Side-chain changes in a nanobody against a Pseudoalteromonas Fis family regulator

This site on a Fis family transcriptional regulator from Pseudoalteromonas posed a mixed chemical problem. A binder had to cover a helical surface where aromatic and small nonpolar side chains lay among an aspartate and several amides, and also reach neighbouring strands with hydrophobic side chains and a polar backbone. All structures and outcomes described here were predicted by computation, and none was measured.

Target sequence: MTKTEKRLDNALRKVLTTACENIKDVHRDFSHLTHTINLKKPDNTLQVTCFFIDDFALAQANCQQQLPSIERELIEQLRVMGIKPQSINFLVA

Starting nanobody (VHH) sequence: EVQLLESGGGEVQPGGSLRLSCAASGFTFSNYFDSWYRQAPGKQREWVSSISSDGRTQYAESVKGRFTISRDNAKNTLYLQMSSLRAEDTAVYYCAKYVFPEVRGKRGLLEYWGQGTLVTVKP

Predicted structure:
């Protein structure tokens, strides 16, 4: 891993940690998120997976339109890095 | 073949009652989440009520105290008992069923929809 790739990786982890904390403040049943990225092609390889604490939590979040709100938070936080996620998925932990 | 079939819609006077049904066929899941939605002409579809497979219920604020969601597991049928109906309840009502298939060791969310049944509350 190059020094540039390492700096990108560290910055990305910090941004996603902030996003996760902001999401938890608004969406109580949100658990955590994970990501994958090709650091050699970061512009269109970022995949984010969001986890809710259980099946009920995920289904109710979907019913109450929480998923678009979470997507907007992630996109806004990542905008400062110039990265747009290729995908954002929602699962049960 | 997964299929959801709504019935029970029709015309009703203000203050009246209707009971909607949603019969499910073509699949069996032990863990699911059933919902009713509605869509008035020219408006976005909105969530009305949900019931989990363990029997927990939730309601949109606009229908609390007037609508009751229930389920008959033997008939695999979801119900919405509507009472004290108002003009703003006029809409096409849809049932939805959410299931949680395993994806790479994690559970996702998959949804099935019915075709809808029209409820008209006369002025």
């Amino acid at each position: 891993m190059t020094k540039t790739e390492k700096r990108l990786d560290n910055a990305l982890r910090k941004v996603l940690t902030t996003a996760c904390e902001n999401i938890k403040d608004v969406h109580r049943d949100f658990s955590h998120l994970t990501h994958t990225i090709n650091l050699k092609k970061p512009d269109n390889t970022l995949q984010v997976t969001c986890f809710f604490i259980d099946d009920f939590a995920l289904a109710q979040a979907n019913c109450q339109q929480q998923l678009p709100s979470i997507e907007r938070e992630l996109i806004e936080q990542l905008r400062v890095m110039g990265i747009k996620p290729q995908s954002i998925n929602f699962l049960v932990a | 073949e997964v299929q959801l079939l709504e019935s029970g819609g029709g015309e009703v006077q203000p203050g009246g009652s209707l009971r909607l049904s949603c019969a499910a066929s073509g699949f069996t899941f032990s863990n699911y989440f059933d919902s009713w939605y509605r869509q008035a002409p020219g408006k976005q579809r909105e969530w009305v009520s949900s019931i989990s497979s363990d029997g927990r219920t939730q309601y949109a604020e606009s229908v609390k105290g007037r609508f009751t969601i229930s389920r008959d597991n033997a008939k695999n049928t979801l119900y919405l008992q509507m009472s004290s109906l108002r003009a703003e309840d006029t809409a096409v009502y849809y049932c939805a069923k959410y299931v949680f298939p395993e994806v790479r060791g994690k559970r996702g969310l998959l949804e099935y929809w019915g075709q809808g049944t029209l409820v008209t509350v006369k002025p």

Residues were numbered sequentially along each chain, without an antibody numbering scheme. In the starting model, the binder's CDR1, CDR2 and framework met the target's helical stretch from D55 to Q64, while CDR3 touched that stretch and extended to target F51, L91 and V92. Each candidate was made from and compared with the reference, the best design up to that point.

Candidate 1 combined Y98L, L109Y and E111Y in CDR3 and was predicted to be a weaker binder than the reference. Binder Y98 had rested on target C63, and L109 on target L58, A59 and N62, while E111 had grazed N62. The variant could not be placed reliably, and no single change could be blamed.

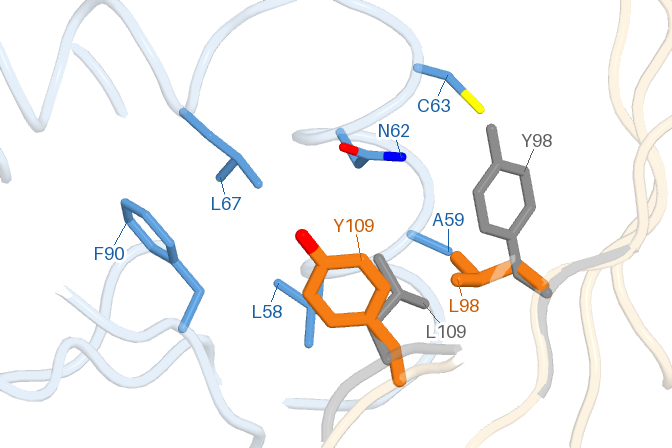
L109Y and Y98L overlaid on the reference pose near target L58, A59, N62 and C63, with old side chains gray, new ones orange and target residues blue. Dashes in these pictures mark polar contacts in a single prediction; the description keeps to bonds found in a majority of the models.

Candidate 2 made R107Y in CDR3, which was expected to compromise binding. The arginine had formed a salt bridge with target D55 and a backbone-to-backbone hydrogen bond with target V92, packing against both. Tyrosine could not supply the charge, but without a dependable pose the cause remained open.

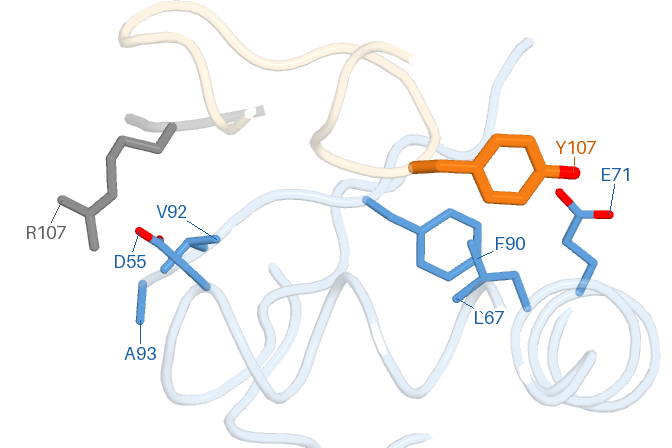
R107Y overlaid on the reference pose near target D55, F90, V92 and A93.

Candidate 3, F100K in CDR3, was a predicted loss for binding. The phenylalanine had lain against target D55 and A59, and the lysine variant had no trustworthy placement. A flat nonpolar cover probably suited this spot better than a flexible cation, despite the nearby aspartate.

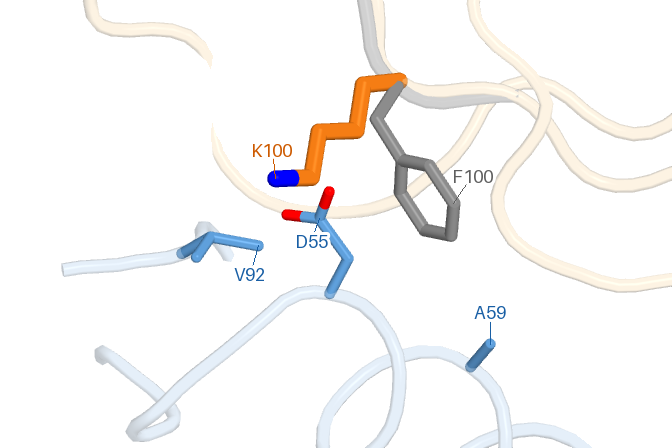
F100K overlaid on the reference pose near target D55, A59 and V92.

Candidate 4, R107L in CDR3, appeared in the model to improve binding greatly and became the reference. Leucine gave up the salt bridge to target D55 but kept the packing and backbone hydrogen bond with V92. Elsewhere, binder Y98 gained contact with target A59 and N62, binder E111 hydrogen-bonded to N62, and binder W47 left target Q64. The benefit may have come from this closer seating of CDR3 on the helix.

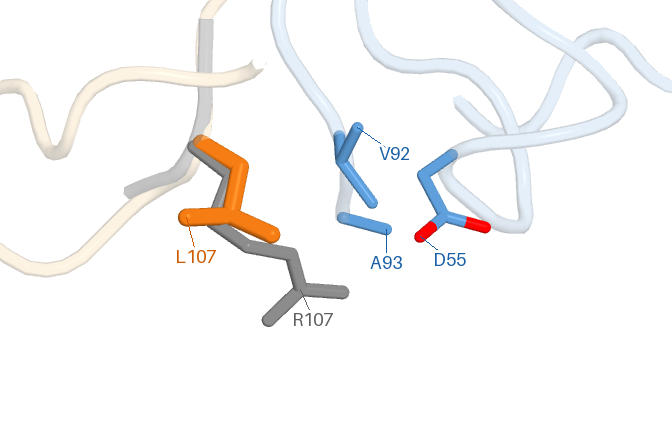
R107L beside target D55, V92 and A93.

Candidate 5 carried N31R in CDR1 with F100R and K106L in CDR3, and was predicted to be by far the weaker binder. Binder N31 had hydrogen-bonded to target D55, F100 had covered target D55 and A59, and K106 had lain on target F51 and L91. No reliable complex emerged, so placing arginines near the aspartate was evidently not enough.

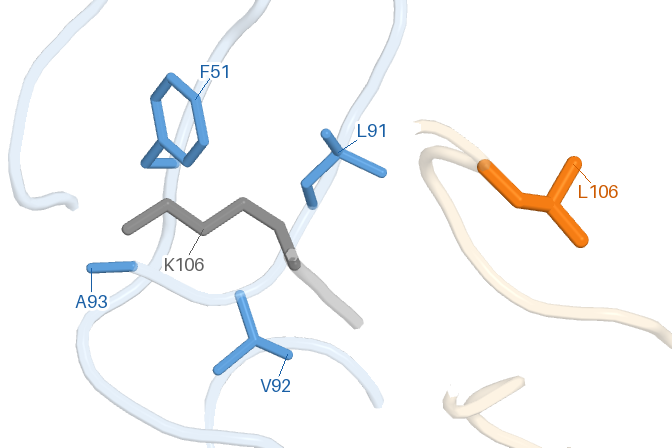
K106L overlaid on the reference pose near target F51, L91, V92 and A93.

Candidate 6 made Q58Y in CDR2, which was expected to compromise binding severely. The glutamine had packed against target F56 and Q60. A rigid aromatic ring may have been too large for that space, although there was no credible pose to confirm it.

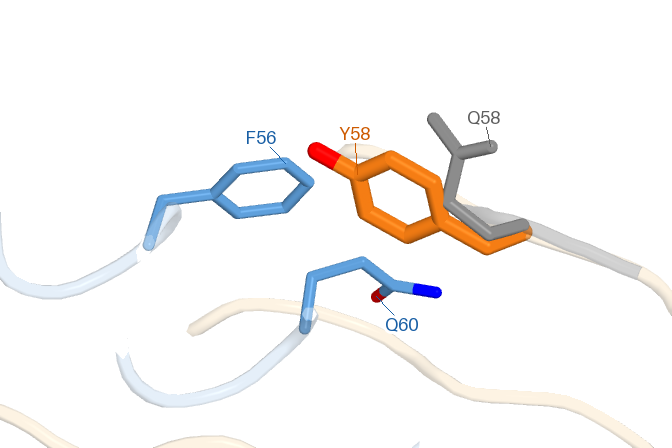
Q58Y overlaid on the reference pose near target F56 and Q60.

Candidate 7, Y98S in CDR3, was predicted to be roughly binding-neutral and was not carried forward. Tyrosine had touched target A59, N62 and C63 and hydrogen-bonded to N62. Serine held no lasting contact, while binder W47 regained target Q64. The tyrosine's contacts thus seemed dispensable or readily compensated.

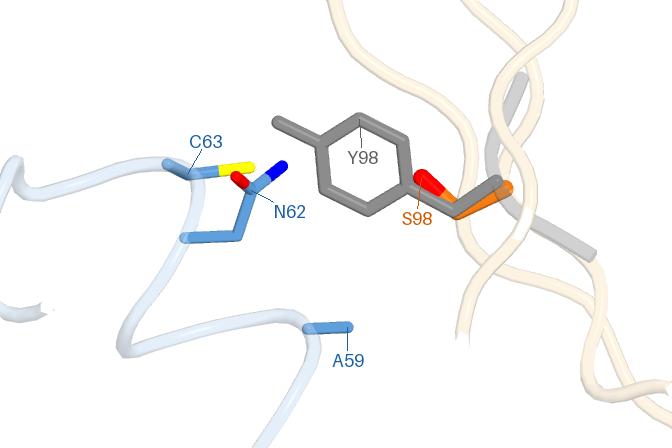
Y98S beside target A59, N62 and C63.

Candidate 8 joined S50Y in CDR2 to F100W and V103Y in CDR3, and appeared in the model to impair binding greatly. Binder S50 had only brushed target Q60 and C63, F100 had covered target D55 and A59, and V103 had met target L91. Every change added bulk, which suggested crowding, but the variant could not be positioned with confidence.

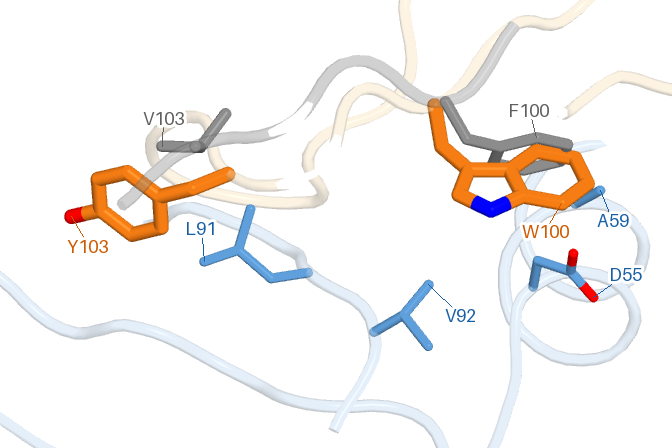
F100W and V103Y overlaid on the reference pose near target D55, A59, L91 and V92.

Candidate 9, Q58L in CDR2, was predicted to be the stronger binder and became the reference, which now held Q58L and R107L. Leucine kept the packing on target F56 and Q60, while binder W47 gained target Q64 and binder F33 lost target Q60. A nonpolar side chain of about glutamine's size plausibly suited the target's phenyl ring without the bulk of tyrosine.

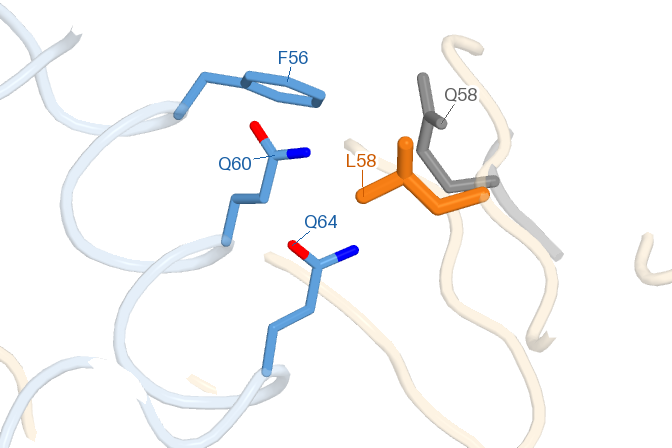
Q58L beside target F56, Q60 and Q64.

Candidate 10 made K106H in CDR3, which was expected to compromise binding severely. Lysine had lain across target F51 and L91, presumably using its hydrocarbon stem. Histidine found no stable contact in this background, and the nanobody adopted a different pose.

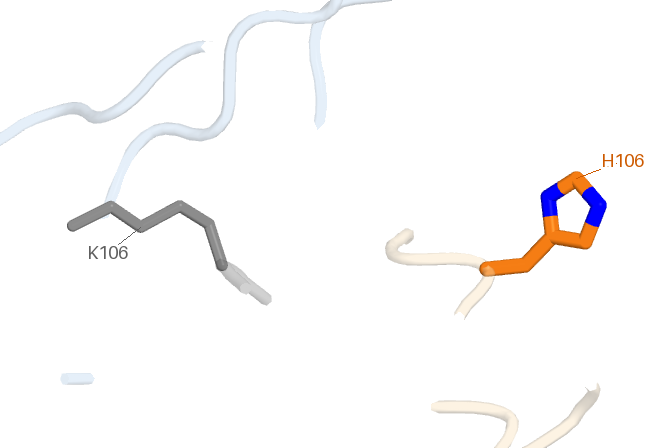
K106H, with the reference binder overlaid on the candidate's pose.

Candidate 11, S50T in CDR2, was a large predicted loss for binding. Serine had just reached target C63, whereas threonine skimmed target A59 in a different pose. Such faint contacts did not explain the size of the effect, though there may have been little room for an added methyl group.

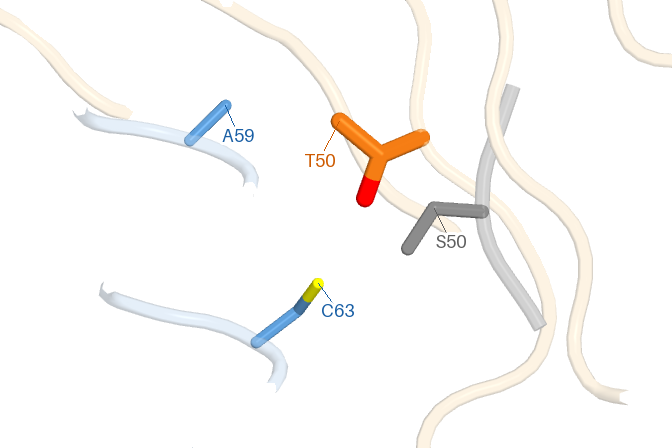
S50T beside target A59 and C63.

Candidate 12, K106L in CDR3, appeared in the model to impair binding. Leucine packed against target F51 and L91 just as lysine had, so the contacts did not account for the result. Greater hydrophobicity alone did not seem to help on this patch.

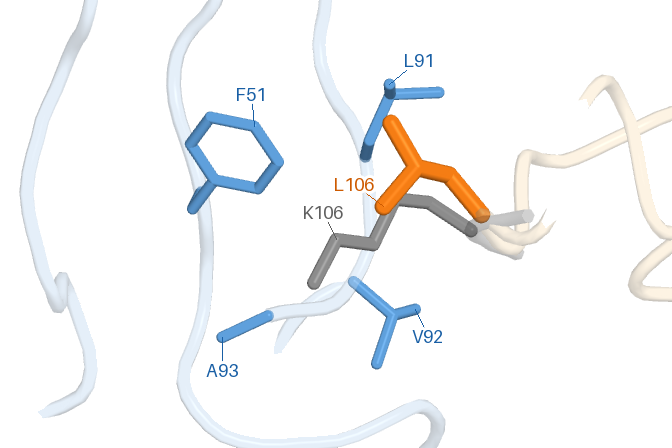
K106L beside target F51, L91, V92 and A93.

Candidate 13 combined F33I in CDR1, R56F in CDR2 and E111Y in CDR3, and was predicted to bind far more weakly than the reference. Binder F33 had spanned target F56, A59 and C63, binder R56 had leaned on target F56, and binder E111 had hydrogen-bonded to target N62. Much of the hold on the helix was altered at once, and no dependable pose remained.

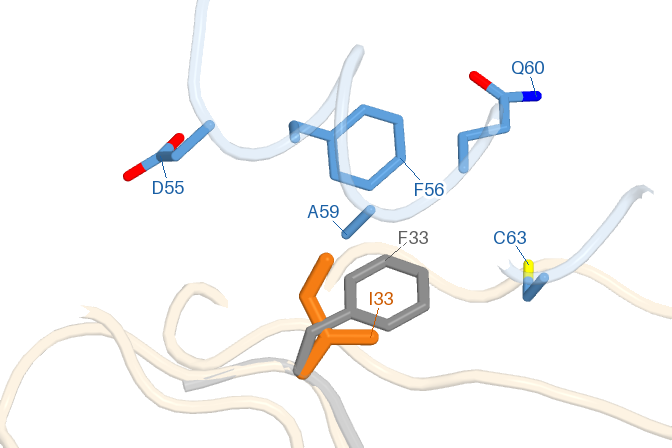
F33I overlaid on the reference pose near target F56, A59, Q60 and C63.

Candidate 14 made N31H in CDR1, S50F in CDR2 and Y98H in CDR3, which together were expected to compromise binding severely. Binder H31 kept the hydrogen bond to target D55, but H98 lost the tyrosine's hold on target A59, N62 and C63. Binder F50 pressed on target F56, A59, Q60 and C63, where serine had hardly touched C63.

The pose shifted, bringing binder S53 to target D55, binder R56 to target D54 and binder F100 to target L58. Binder F33, W47 and F100 came away from target F56, Q64 and A59, respectively. The new contacts apparently did not repay the disturbed packing.

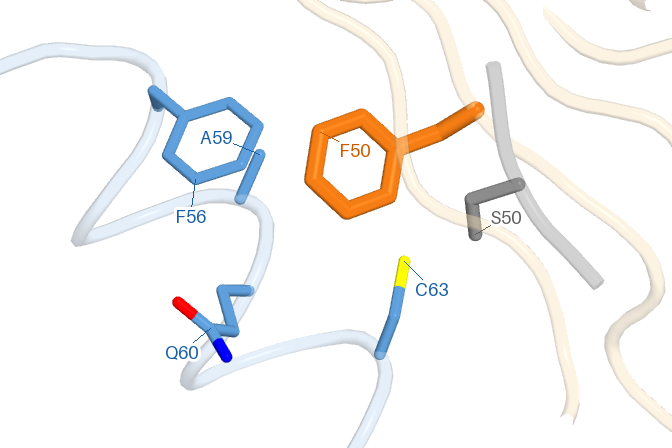
S50F beside target F56, A59, Q60 and C63.

Candidate 15, with F33M in CDR1, R56I in CDR2 and L107Y in CDR3, was a large predicted loss for binding. Binder F33 and R56 had both contacted target F56, and binder L107 had held target V92. No convincing placement was found, and the effects at the helix and the strand could not be separated.

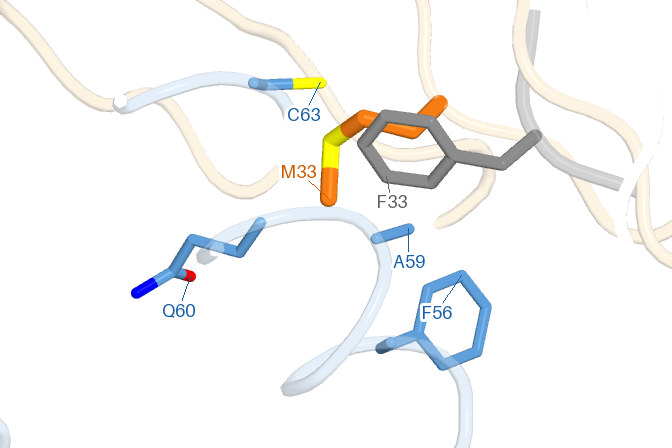
F33M beside target F56, A59, Q60 and C63.

Candidate 16, Y98W in CDR3, appeared in the model to impair binding greatly. Tyrosine had fitted against target A59, N62 and C63, whereas the tryptophan variant had no reliable pose. Since serine had been tolerated, this position seemed more sensitive to excess bulk than to lost contact.

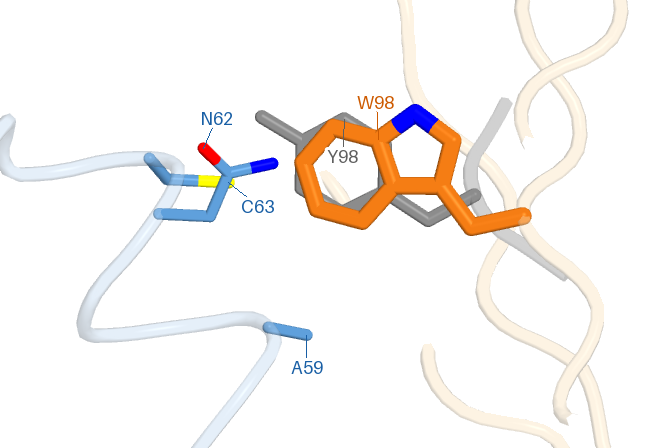
Y98W overlaid on the reference pose near target A59, N62 and C63.

Candidate 17, K106D in CDR3, was predicted to be much the weaker binder. The packing on target F51 and L91 disappeared, and aspartate only grazed target N89 in a different pose. A short, negatively charged side chain was probably a poor partner for that nonpolar patch.

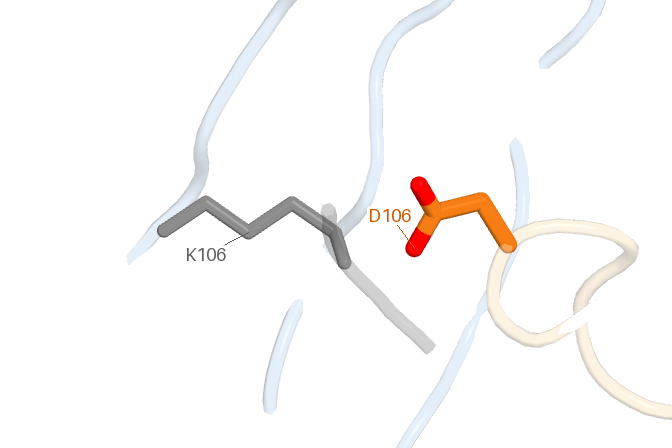
K106D, with the reference binder overlaid on the candidate's pose.

Candidate 18 made Y98V, K106H and L107R in CDR3, which together were expected to improve binding, and it became the reference. Binder V98 only brushed target A59 and N62, and binder L109 lost target A59. Binder H106 kept the packing on target F51 and L91 and added a hydrogen bond to the backbone of V92. Binder R107 recovered the salt bridge to target D55 while keeping its hold on V92.

Histidine at 106 had fared badly alone, and arginine at 107 had earlier trailed leucine, so the changes seemed to depend on their surroundings. A smaller residue at 98 may have let the loop settle differently, but no candidate isolated that effect.

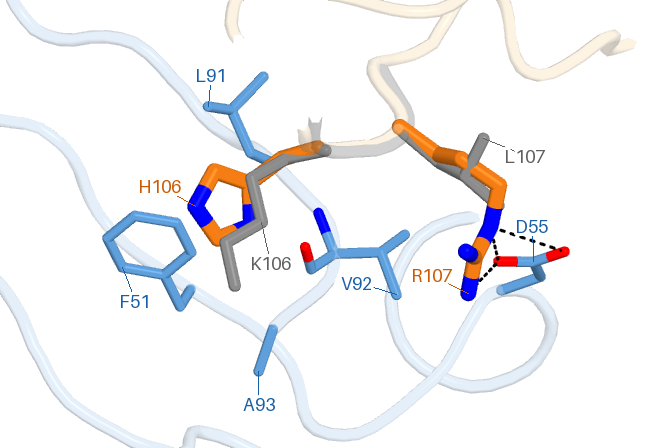
K106H and L107R beside target F51, D55, L91, V92 and A93.

Candidate 19, with N31D in CDR1, R56K in CDR2 and R107I in CDR3, was a predicted loss for binding. Binder D31 put a negative charge beside target D55 in place of a hydrogen bond, while K56 still rested on target F56. Binder I107 kept the contacts with target V92 but lacked the salt bridge, and binder H106 lost its hydrogen bond to V92. Less favorable charge around D55 was a plausible cause, though the changes were not tested separately.

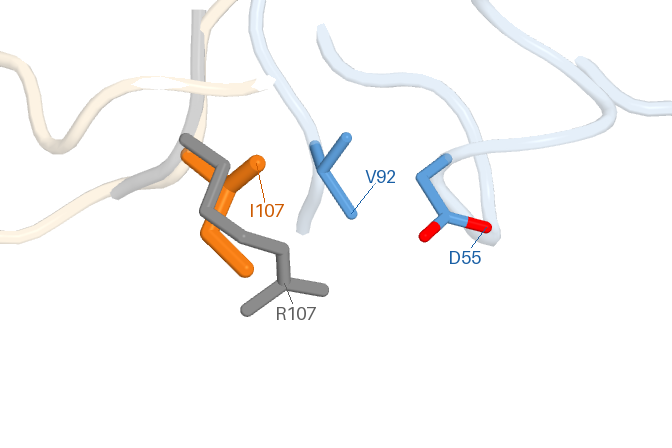
R107I beside target D55 and V92.

The best design overall was candidate 18, which had a confidently modelled interface and was predicted to bind far better than the start. It differed from the start by Q58L, Y98V and K106H, position 107 having returned to arginine.

Final sequence: EVQLLESGGGEVQPGGSLRLSCAASGFTFSNYFDSWYRQAPGKQREWVSSISSDGRTLYAESVKGRFTISRDNAKNTLYLQMSSLRAEDTAVYYCAKVVFPEVRGHRGLLEYWGQGTLVTVKP

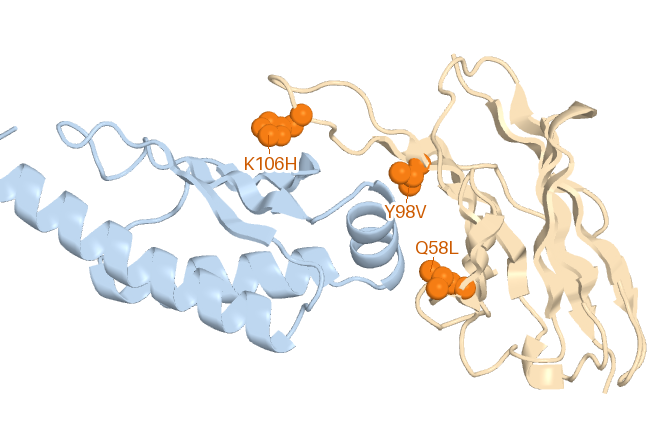
The whole final complex, with the target pale blue, the binder pale orange and the side chains changed by Q58L, Y98V and K106H as orange spheres.

On the helical surface, the predictions favored close packing without added bulk. Binder F33, S52, R56 and L58 surrounded target F56, with a medium-sized aliphatic side chain preferred at binder position 58. Framework Y37 and W47 covered target C63, binder L109 met target L58 and N62, and binder F100 covered target D55 and A59 better than lysine did. Binder N31 and E111 supplied hydrogen bonds to target D55 and N62, although neither was varied alone.

At the strands, the predictions favored packing on target F51 and L91 from binder position 106, together with a backbone hydrogen bond from position 107 to target V92. Lysine at 106 with leucine at 107 served well alongside Y98, while the best arrangement took V98, H106 and R107 as a set, with the arginine paired to target D55. The predictions argued against enlarging binder S50, against tyrosine at 58 or 107, tryptophan at 98, a cation at 100 and leucine or aspartate at 106, and against introducing H106 by itself. More tentatively, they disfavored an acidic side chain facing target D55.